Engineer: An arginine in a loop near the target's C-terminus lies between both chains of our antibody Fv. The target is the DUF4375 domain-containing protein from Actinoplanes, possibly just one domain of it.

The target sequence is MTQALASQAAEVVWSRARADLGNGPGDRHLRALLLVHGIVTNCGPAHAAISCEPAELTVAAEACRYLGLDDLAALLLRLPDATGSDSAERLLDEEYYELVPDDATIRRAFEQRYATTPDDFEEITARRFPRYHTAEK

The starting design is VH: QVQLVQSGAEVKKPGASVKVSCKASGYTFTSEYMQWVRQAPGQGLEWMGEIYPDTGSTEYTENFKDRVTMTRDTSTSTVYMELSSLRSEDTAVYYCARAVELEYGLLGFDVWGQGTLVTVSS VL: DIQMTQSPSSLSASVGDRVTITCGASENIYFFVNWYQQKPGKAPKLLIYGANNLEDGVPSRFSGSGSGTDFTLTISSLQPEDFATYYCQNAYDFPLTFGQGTKVEIK

Here is the predicted structure of the unmutated complex.
């Protein structure tokens, strides 16, 4: 019973982060990473190096470390320096794909973090819940 | 084993009041929310409100709040719903239901009383 | 107030058929939806809580899915005892409104 609801709560957090919503520090990390990841998957890592602000890459790298994705963090910080040839771009693509073969890589890292520090994320509760318990208990 | 037993059917005239009882057994009465839901003949379910028996705190649907009062007696494990200024459209089966609070504040109405028919006619 | 809109209002199906009932919420209610079965002359019975969690003692042919605003109750292989009216319920915020119901008839 309790385990099934936790899985549904994690799906809510993931889905809202993909929509650039959620205001806890964990939500902001996940949003920042998913923004850059979306650009990479649609247009490639070299395009992300050009189209992302340097601050966006820095914040996404911090999000990677927050999620335990240290090699991806290092890769994102190297993106601005990795442009300039077709072979460099191809190597960058190969390296990114090796670290993040699919969205499930990021999804699993998120789920592990959410399970251990759920308070870093904006709370998901029935809106009725606090009215009686807070005032009457 | 958990059981909610409601009072018997009532016939009322417009303008009167009715008080329906719901006696709980088989669980700790003060630990779970109690709901009231009504169903007019041939119609769907309408949530009326809830009471938390530990504190007596209530929440009512807006269109009932001026006419409904929910109370409890912890010594008899009984909840009451009183509806005043009755109209013909208040003719319905009135149910009490226990709601168990789960994680994230989800309420599941897992045990229901047998229902009490209230008929309002001139 | 959150409105819960069920579709269809009624349906008729044969034993063994797969039956799908939908429920739409007027605003995001995440997974805070319950489903109930009511047979004529009886109180409602909880089937599904939190969109997709089966209540104890409910047959595994019943399942729930959806999140946000669009929810579905599925009966994988309809049985004669499944003749009933089915209700979804908003469990997110007061008032805890029900859908208008879906009557399932067995041929």
């Amino acid at each position: 019973m309790t385990q099934a609801l936790a899985s549904q709560a994690a799906e809510v957090v993931w889905s809202r982060a993909r929509a650039d919503l959620g205001n806890g520090p964990g939500d902001r990390h996940l949003r920042a990473l998913l923004l850059v990841h979306g650009i990479v998957t649609n247009c490639g890592p070299a395009h992300a190096a050009i189209s992302c602000e340097p601050a966006e890459l820095t914040v996404a790298a911090e999000a990677c470390r927050y999620l335990g994705l240290d090699d991806l963090a290092a890769l994102l910080l190297r993106l601005p320096d990795a442009t300039g040839s077709d072979s460099a771009e191809r190597l960058l693509d190969e390296e990114y794909y090796e670290l993040v073969p699919d969205d499930a890589t990021i999804r699993r890292a998120f789920e592990q973090r959410y399970a251990t520090t759920p308070d870093d994320f904006e709370e998901i509760t029935a809106r009725r819940f606090p009215r009686y318990h807070t005032a009457e208990k | 084993q958990v059981q909610l037993v409601q009072s018997g059917a009532e016939v009322k005239k417009p303008g009167a009041s009715v008080k329906v009882s719901c006696k709980a057994s088989g669980y700790t009465f003060t630990s779970e929310y109690m709901q009231w839901v009504r169903q007019a003949p041939g119609q769907g379910l309408e949530w009326m409100g809830e009471i938390y028996p530990d504190t007596g705190s209530t929440e009512y649907t807006e269109n009932f709040k001026d006419r409904v009062t929910m109370t409890r007696d912890t010594s008899t494990s009984t909840v009451y719903m009183e509806l005043s200024s009755l109209r013909s459209e208040d003719t319905a089966v009135y149910y009490c239901a226990r709601a168990v609070e789960l994680e994230y504040g989800l309420l599941g109405f897992d045990v229901w009383g047998q229902g009490t028919l209230v008929t309002v006619s001139s | 107030d959150i409105q819960m809109t069920q579709s269809p209002s009624s349906l008729s199906a044969s034993v063994g058929d797969r039956v799908t009932i939908t429920c739409g919420a007027s605003e995001n209610i995440y997974f805070f939806v319950n489903w109930y079965q009511q047979k004529p002359g009886k109180a409602p019975k909880l089937l599904i809580y939190g969109a997709n969690n089966l209540e104890d003692g409910v047959p595994s042919r019943f399942s729930g899915s959806g999140s946000g605003t669009d929810f579905t109750l599925t009966i994988s292989s309809l049985q004669p005892e499944d003749f009933a009216t089915y209700y979804c319920q908003n469990a997110y915020d007061f008032p805890l409104t029900f859908g208008q119901g879906t009557k399932v008839e067995i041929k």

Analyst: That arginine is R128, and the site joins its loop to the target's N-terminal helix. HC and LC mark the binder's heavy and light chains, each numbered sequentially. All structures and outcomes here are computed predictions, not measurements.

Engineer: What about HC E101Q + HC G105D, in CDR-H3?

Analyst: HC E101 rests against target F129, and the HC G105 backbone hydrogen-bonds to target R128. The pair is predicted to be neutral. The glutamine only grazes R128, while the aspartate and the HC Y104 backbone bond to target T125, perhaps offsetting the losses.

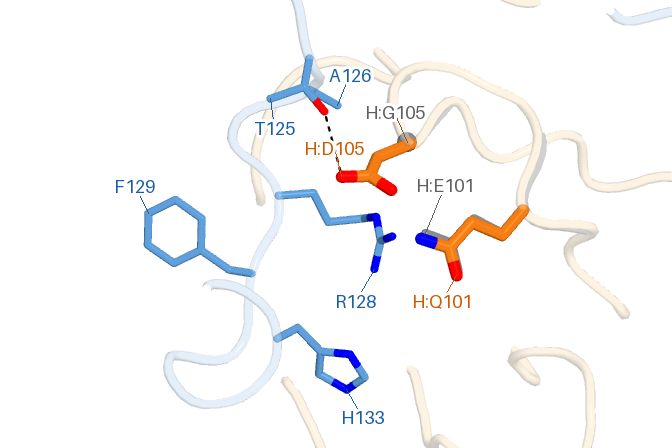
HC G105D and HC E101Q near target T125, R128 and F129, with old side chains gray, new ones orange and target residues blue. In every panel, a dashed line is a polar contact in that particular model; the description keeps to bonds found in a majority of the models.

Engineer: And HC G105D + LC F32L?

Analyst: Alongside that glycine, LC F32 in CDR-L1 covers target I124, T125 and A126. This candidate comes out behind in the prediction. The aspartate keeps the backbone bond to R128 and meets A126, but the leucine reaches only A126. Since the aspartate was tolerated before, the lost ring is the likelier cause.

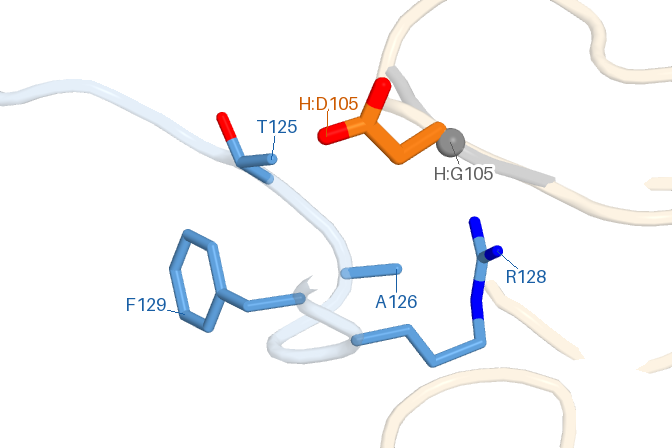
HC G105D beside target T125, A126 and R128.

Engineer: How does HC S57D + HC E59L + LC N52R fare?

Analyst: In CDR-H2, HC S57 touches target Y132 and hydrogen-bonds to E136, while HC E59 has no stable partner. LC N52, in CDR-L2, bonds to target Q8. The trio is predicted to boost binding and becomes the incumbent. The arginine lies against Q8 and forms a salt bridge with target E11, plausibly the gain, though it isn't isolated. The aspartate skims target Y132 and H133, the leucine finds no partner, and HC L102 loses target M1.

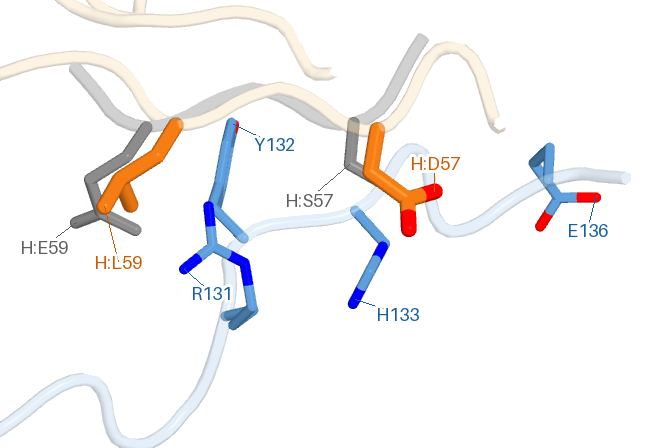
HC S57D and HC E59L near target Y132, H133 and E136.

Engineer: What happens with HC Y104M + LC F31I + LC Y92V?

Analyst: HC Y104 sits on target L5, A6 and A9, and LC F31 on L5, Q8, A9 and V12. LC Y92, in CDR-L3, lies against target A126 and R127. Replacing them is predicted to be deleterious. Backbone bonds to the loop survive, but the methionine trades A6 for I124, the isoleucine only brushes the helix, and the valine loses the packing. HC E103 also leaves target T2. Broad rings probably fill these surfaces better.

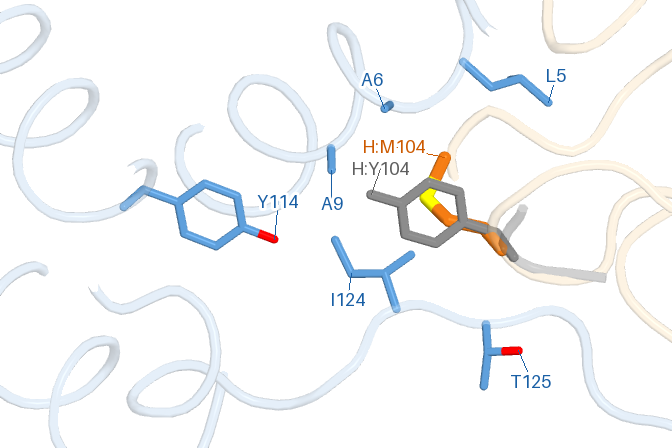
HC Y104M among target L5, A6, A9 and I124.

Engineer: Take HC D57E + HC L106P.

Analyst: HC D57 lightly touches target Y132 and H133, and HC L106 packs against target L5. The prediction puts this behind the incumbent. The glutamate has no lasting contact, and the proline scarcely reaches L5. Proline also restricts the backbone, which may distort CDR-H3.

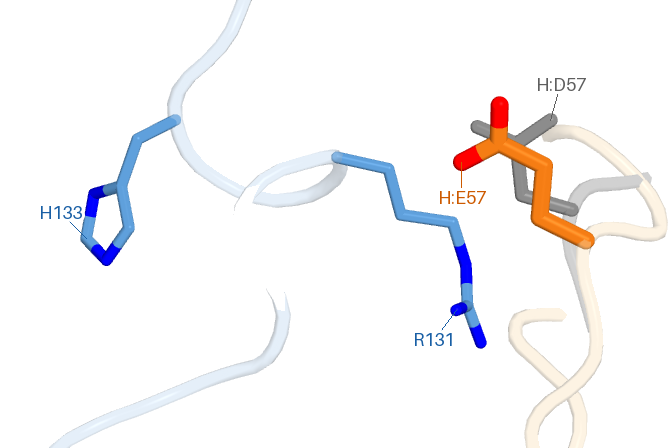
HC D57E near target R131 and H133.

Engineer: What about LC Y30N + LC G50Y + LC A91K?

Analyst: LC Y30 leans on target V12, the LC G50 backbone bonds to Q8, and LC A91 grazes A126. These mutations are predicted to diminish binding sharply. No reliable pose emerges, so I can't describe new contacts. Bulky side chains replacing glycine and alanine may crowd the interface.

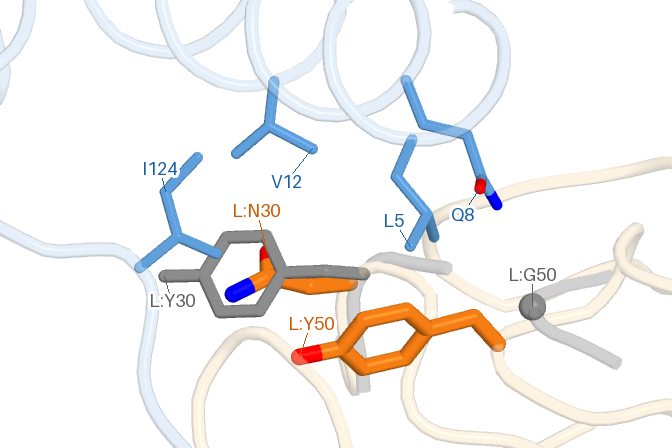
LC G50Y and LC Y30N near target L5, Q8 and V12.

Engineer: And LC F31L + LC Y49F?

Analyst: LC F31 spans the target helix from L5 to V12, and the framework residue LC Y49 touches target M1. The candidate falls far behind in the prediction. The leucine keeps Q8, A9 and V12 but loses L5, while the phenylalanine retains M1. I suspect the missing ring at LC 31, though so small a contact change doesn't fully explain the drop.

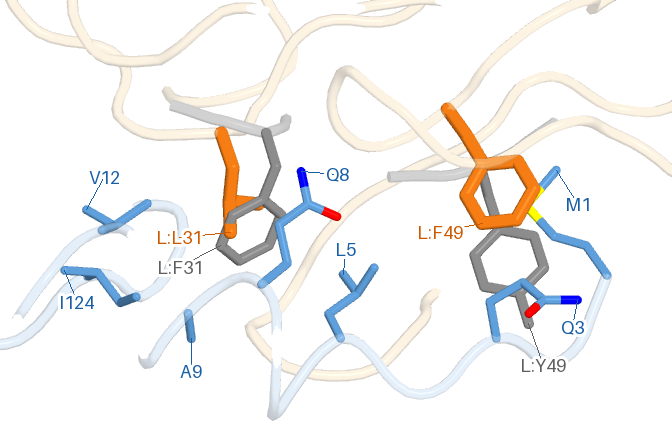
LC F31L and LC Y49F with target M1, L5, Q8, A9 and V12.

Engineer: How about LC F32S + LC A51I + LC D93S?

Analyst: LC F32 covers target I124 through A126, LC A51 skims Q8, and LC D93 makes a salt bridge with R127. The predicted effect is deleterious. Serine 32 hardly reaches A126, serine 93 touches R127 without the charge pairing, and the isoleucine still only skims Q8. LC F31 picks up target I124, apparently too little to compensate.

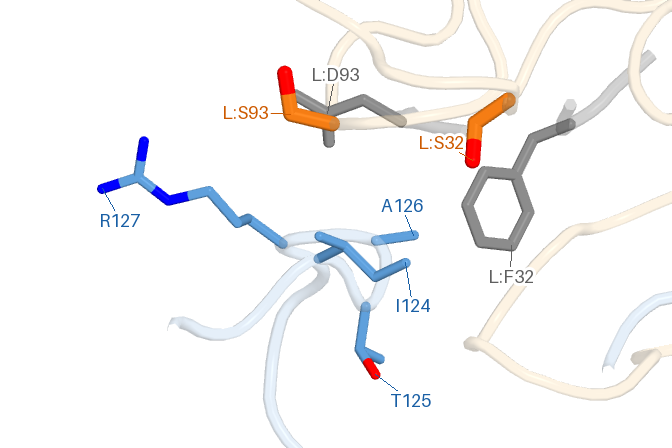
LC F32S and LC D93S along target I124 through R127.

Engineer: What does HC D57S + HC L59I do?

Analyst: HC D57 is in glancing contact with target Y132 and H133, and HC L59 has no steady partner. The result is predicted to be neutral, so the incumbent stays. The serine grazes Y132, the isoleucine and LC F94 pack against it, and HC L102 regains target M1. Restoring serine at no clear cost suggests the aspartate wasn't central to the earlier gain.

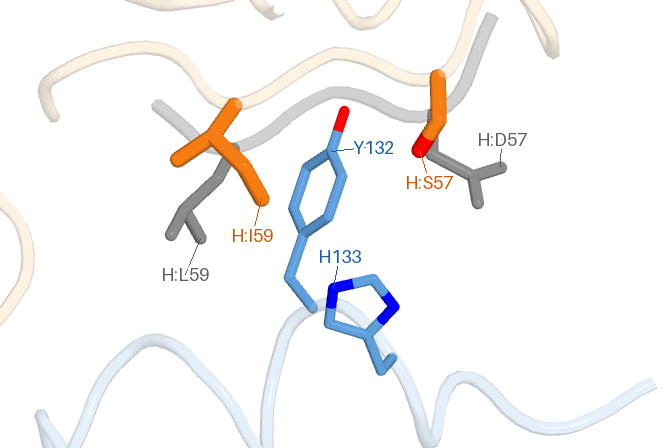
HC D57S and HC L59I beside target Y132 and H133.

Engineer: And HC L59I + LC Y49W?

Analyst: HC L59 is still unpartnered, and LC Y49 rests on target M1. The prediction has this level with the incumbent, which stays. The isoleucine meets target R131 and Y132, and the tryptophan covers M1 and L5. HC D57 packs on Y132, HC T58 makes a backbone bond with H133, and HC E101 pairs with R128, but HC L102 loses L5. Added contacts need not improve predicted binding.

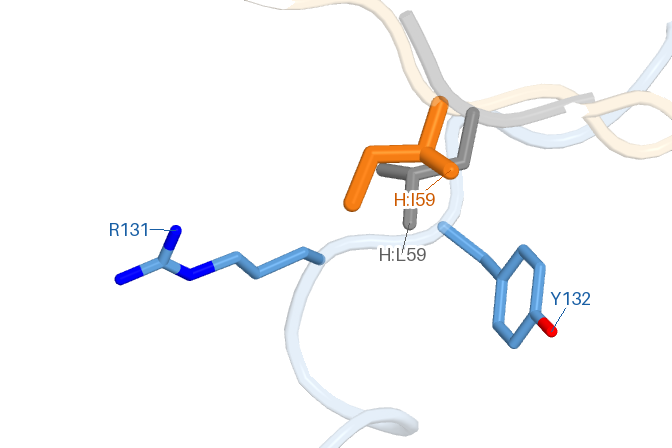
HC L59I next to target R131 and Y132.

Engineer: What about HC G108I + LC L54I?

Analyst: Neither HC G108 in CDR-H3 nor LC L54 in CDR-L2 has a steady hold on the target. The pair is predicted to be beneficial and is carried forward. Neither isoleucine makes a stable target contact either, so the contacts don't explain it. Replacing a flexible glycine might steady CDR-H3, but that is conjecture.

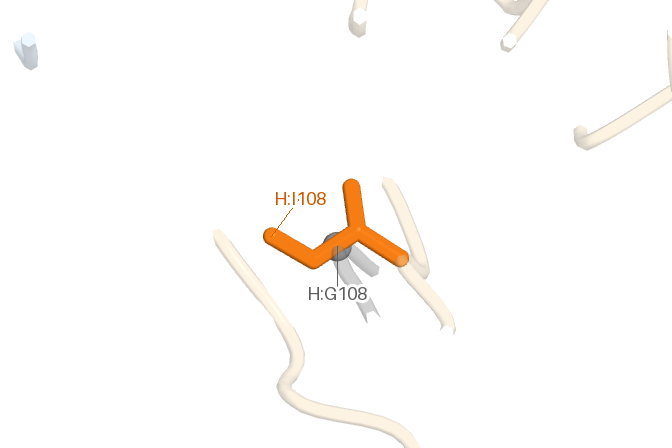
HC G108I, with no target residue close enough to be drawn.

Engineer: How does HC G105A + LC Y49I compare?

Analyst: In the incumbent, HC G105 only brushes target T125 and A126, and LC Y49 touches M1. This candidate comes out ahead in the prediction and takes over. The alanine's backbone bonds to target R128, and the isoleucine keeps M1. HC L59 now meets target Y132, HC E103 bonds to T2, and LC N53 reaches M1. Both loops may settle better, though neither mutation can take sole credit.

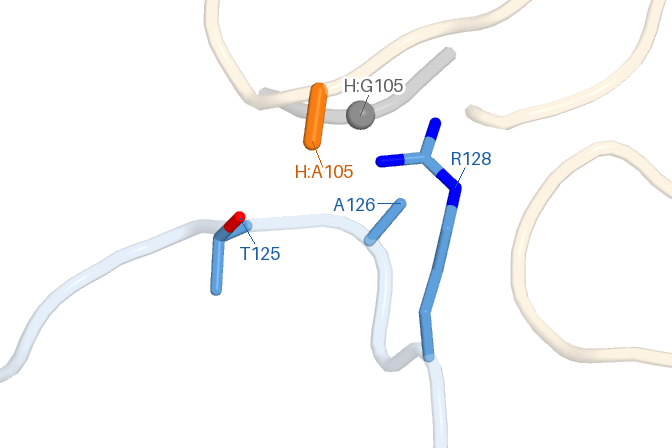
HC G105A by target T125, A126 and R128.

Engineer: Consider LC F31T + LC F94D.

Analyst: LC F31 now touches target I124 as well as the helix, and LC F94 lies against R128. The pair is predicted to be strongly deleterious, with no dependable pose to inspect. Small polar side chains probably can't replace the surface those rings bury, even with an aspartate near an arginine.

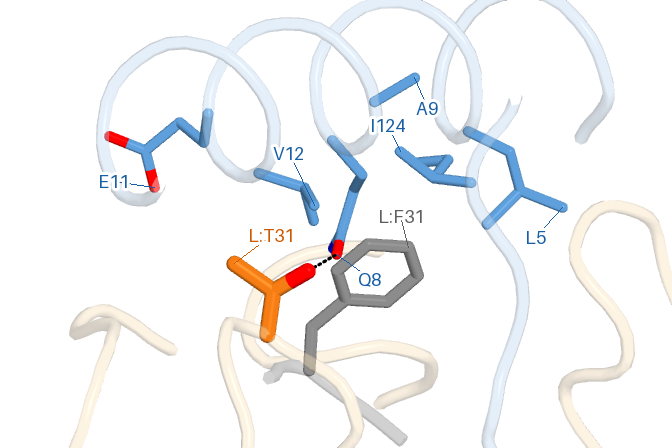
LC F31T near target L5, Q8, A9, V12 and I124.

Engineer: And LC R52D + LC Y92L?

Analyst: LC R52 rests on target Q8 and pairs with E11, while LC Y92 packs on A126 and R127. The change is predicted to diminish binding. The aspartate bonds to Q8 but loses the salt bridge, putting like charges near each other. The leucine keeps only the backbone bond to R127. HC E101 and HC A105 gain bonds to R127, and the alanine packs on A126, seemingly without making up the loss.

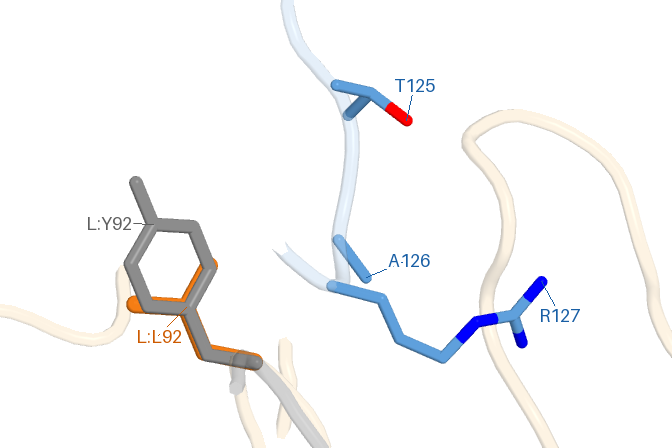
LC Y92L beside target T125, A126 and R127.

Engineer: What about HC L102E + HC Y104L?

Analyst: HC L102 touches target L5. HC Y104 covers L5, A6 and A9, with backbone bonds to T125 and A126. The candidate trails the incumbent in the prediction. The glutamate grazes M1 and L5, the leucine keeps only L5 and the A126 bond, and HC E103 exchanges its T2 bond for contact with L5. This nonpolar patch likely suits neither added charge nor reduced coverage.

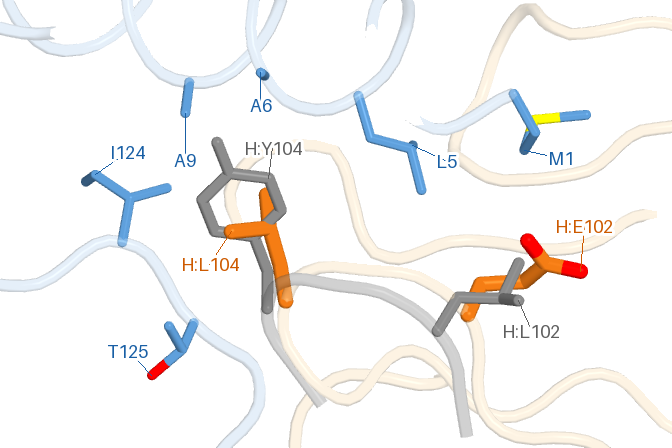
HC Y104L and HC L102E near target M1, L5, A6 and A9.

Engineer: Which design is best overall?

Analyst: The one carrying HC S57D + HC E59L + HC G105A + HC G108I + LC Y49I + LC N52R + LC L54I. It comes out far ahead of the start in the prediction, with a confidently modelled interface.

Its sequence is VH: QVQLVQSGAEVKKPGASVKVSCKASGYTFTSEYMQWVRQAPGQGLEWMGEIYPDTGDTLYTENFKDRVTMTRDTSTSTVYMELSSLRSEDTAVYYCARAVELEYALLIFDVWGQGTLVTVSS VL: DIQMTQSPSSLSASVGDRVTITCGASENIYFFVNWYQQKPGKAPKLLIIGARNIEDGVPSRFSGSGSGTDFTLTISSLQPEDFATYYCQNAYDFPLTFGQGTKVEIK

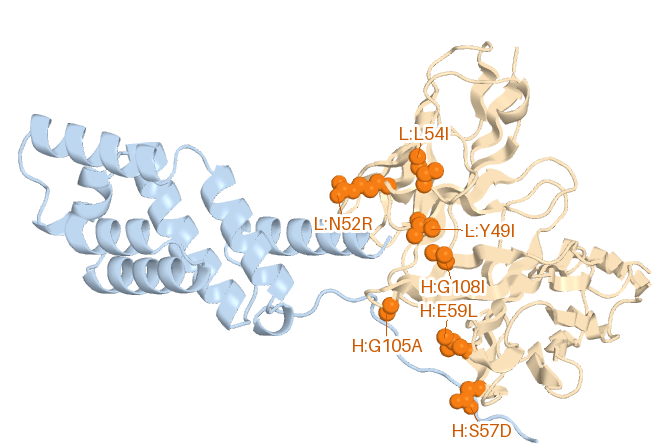
The whole final complex, with the target pale blue, the binder pale orange and side chains that differ from the start as orange spheres.

Engineer: So what does this target want from a binder?

Analyst: The predictions favor aromatic rings at HC 104 and LC 31 over the target helix around L5 and A9, and at LC 32 and LC 92 along target I124 through R127. They also favor keeping LC Y30 on V12, LC F94 on R128, and leucines at HC 102 and HC 106 on L5. Around that core, the preferred design has arginine at LC 52 facing target E11, aspartate at LC 93 beside R127, alanine at HC 105, and isoleucines at HC 108, LC 49 and LC 54. HC 57 and HC 59 appear more tolerant.

Mutations came in groups, so individual roles are inferred. The predictions argue against shrinking the core rings, adding charge beside target L5, putting an acid opposite E11, placing proline at HC 106, or crowding LC 50 and LC 91.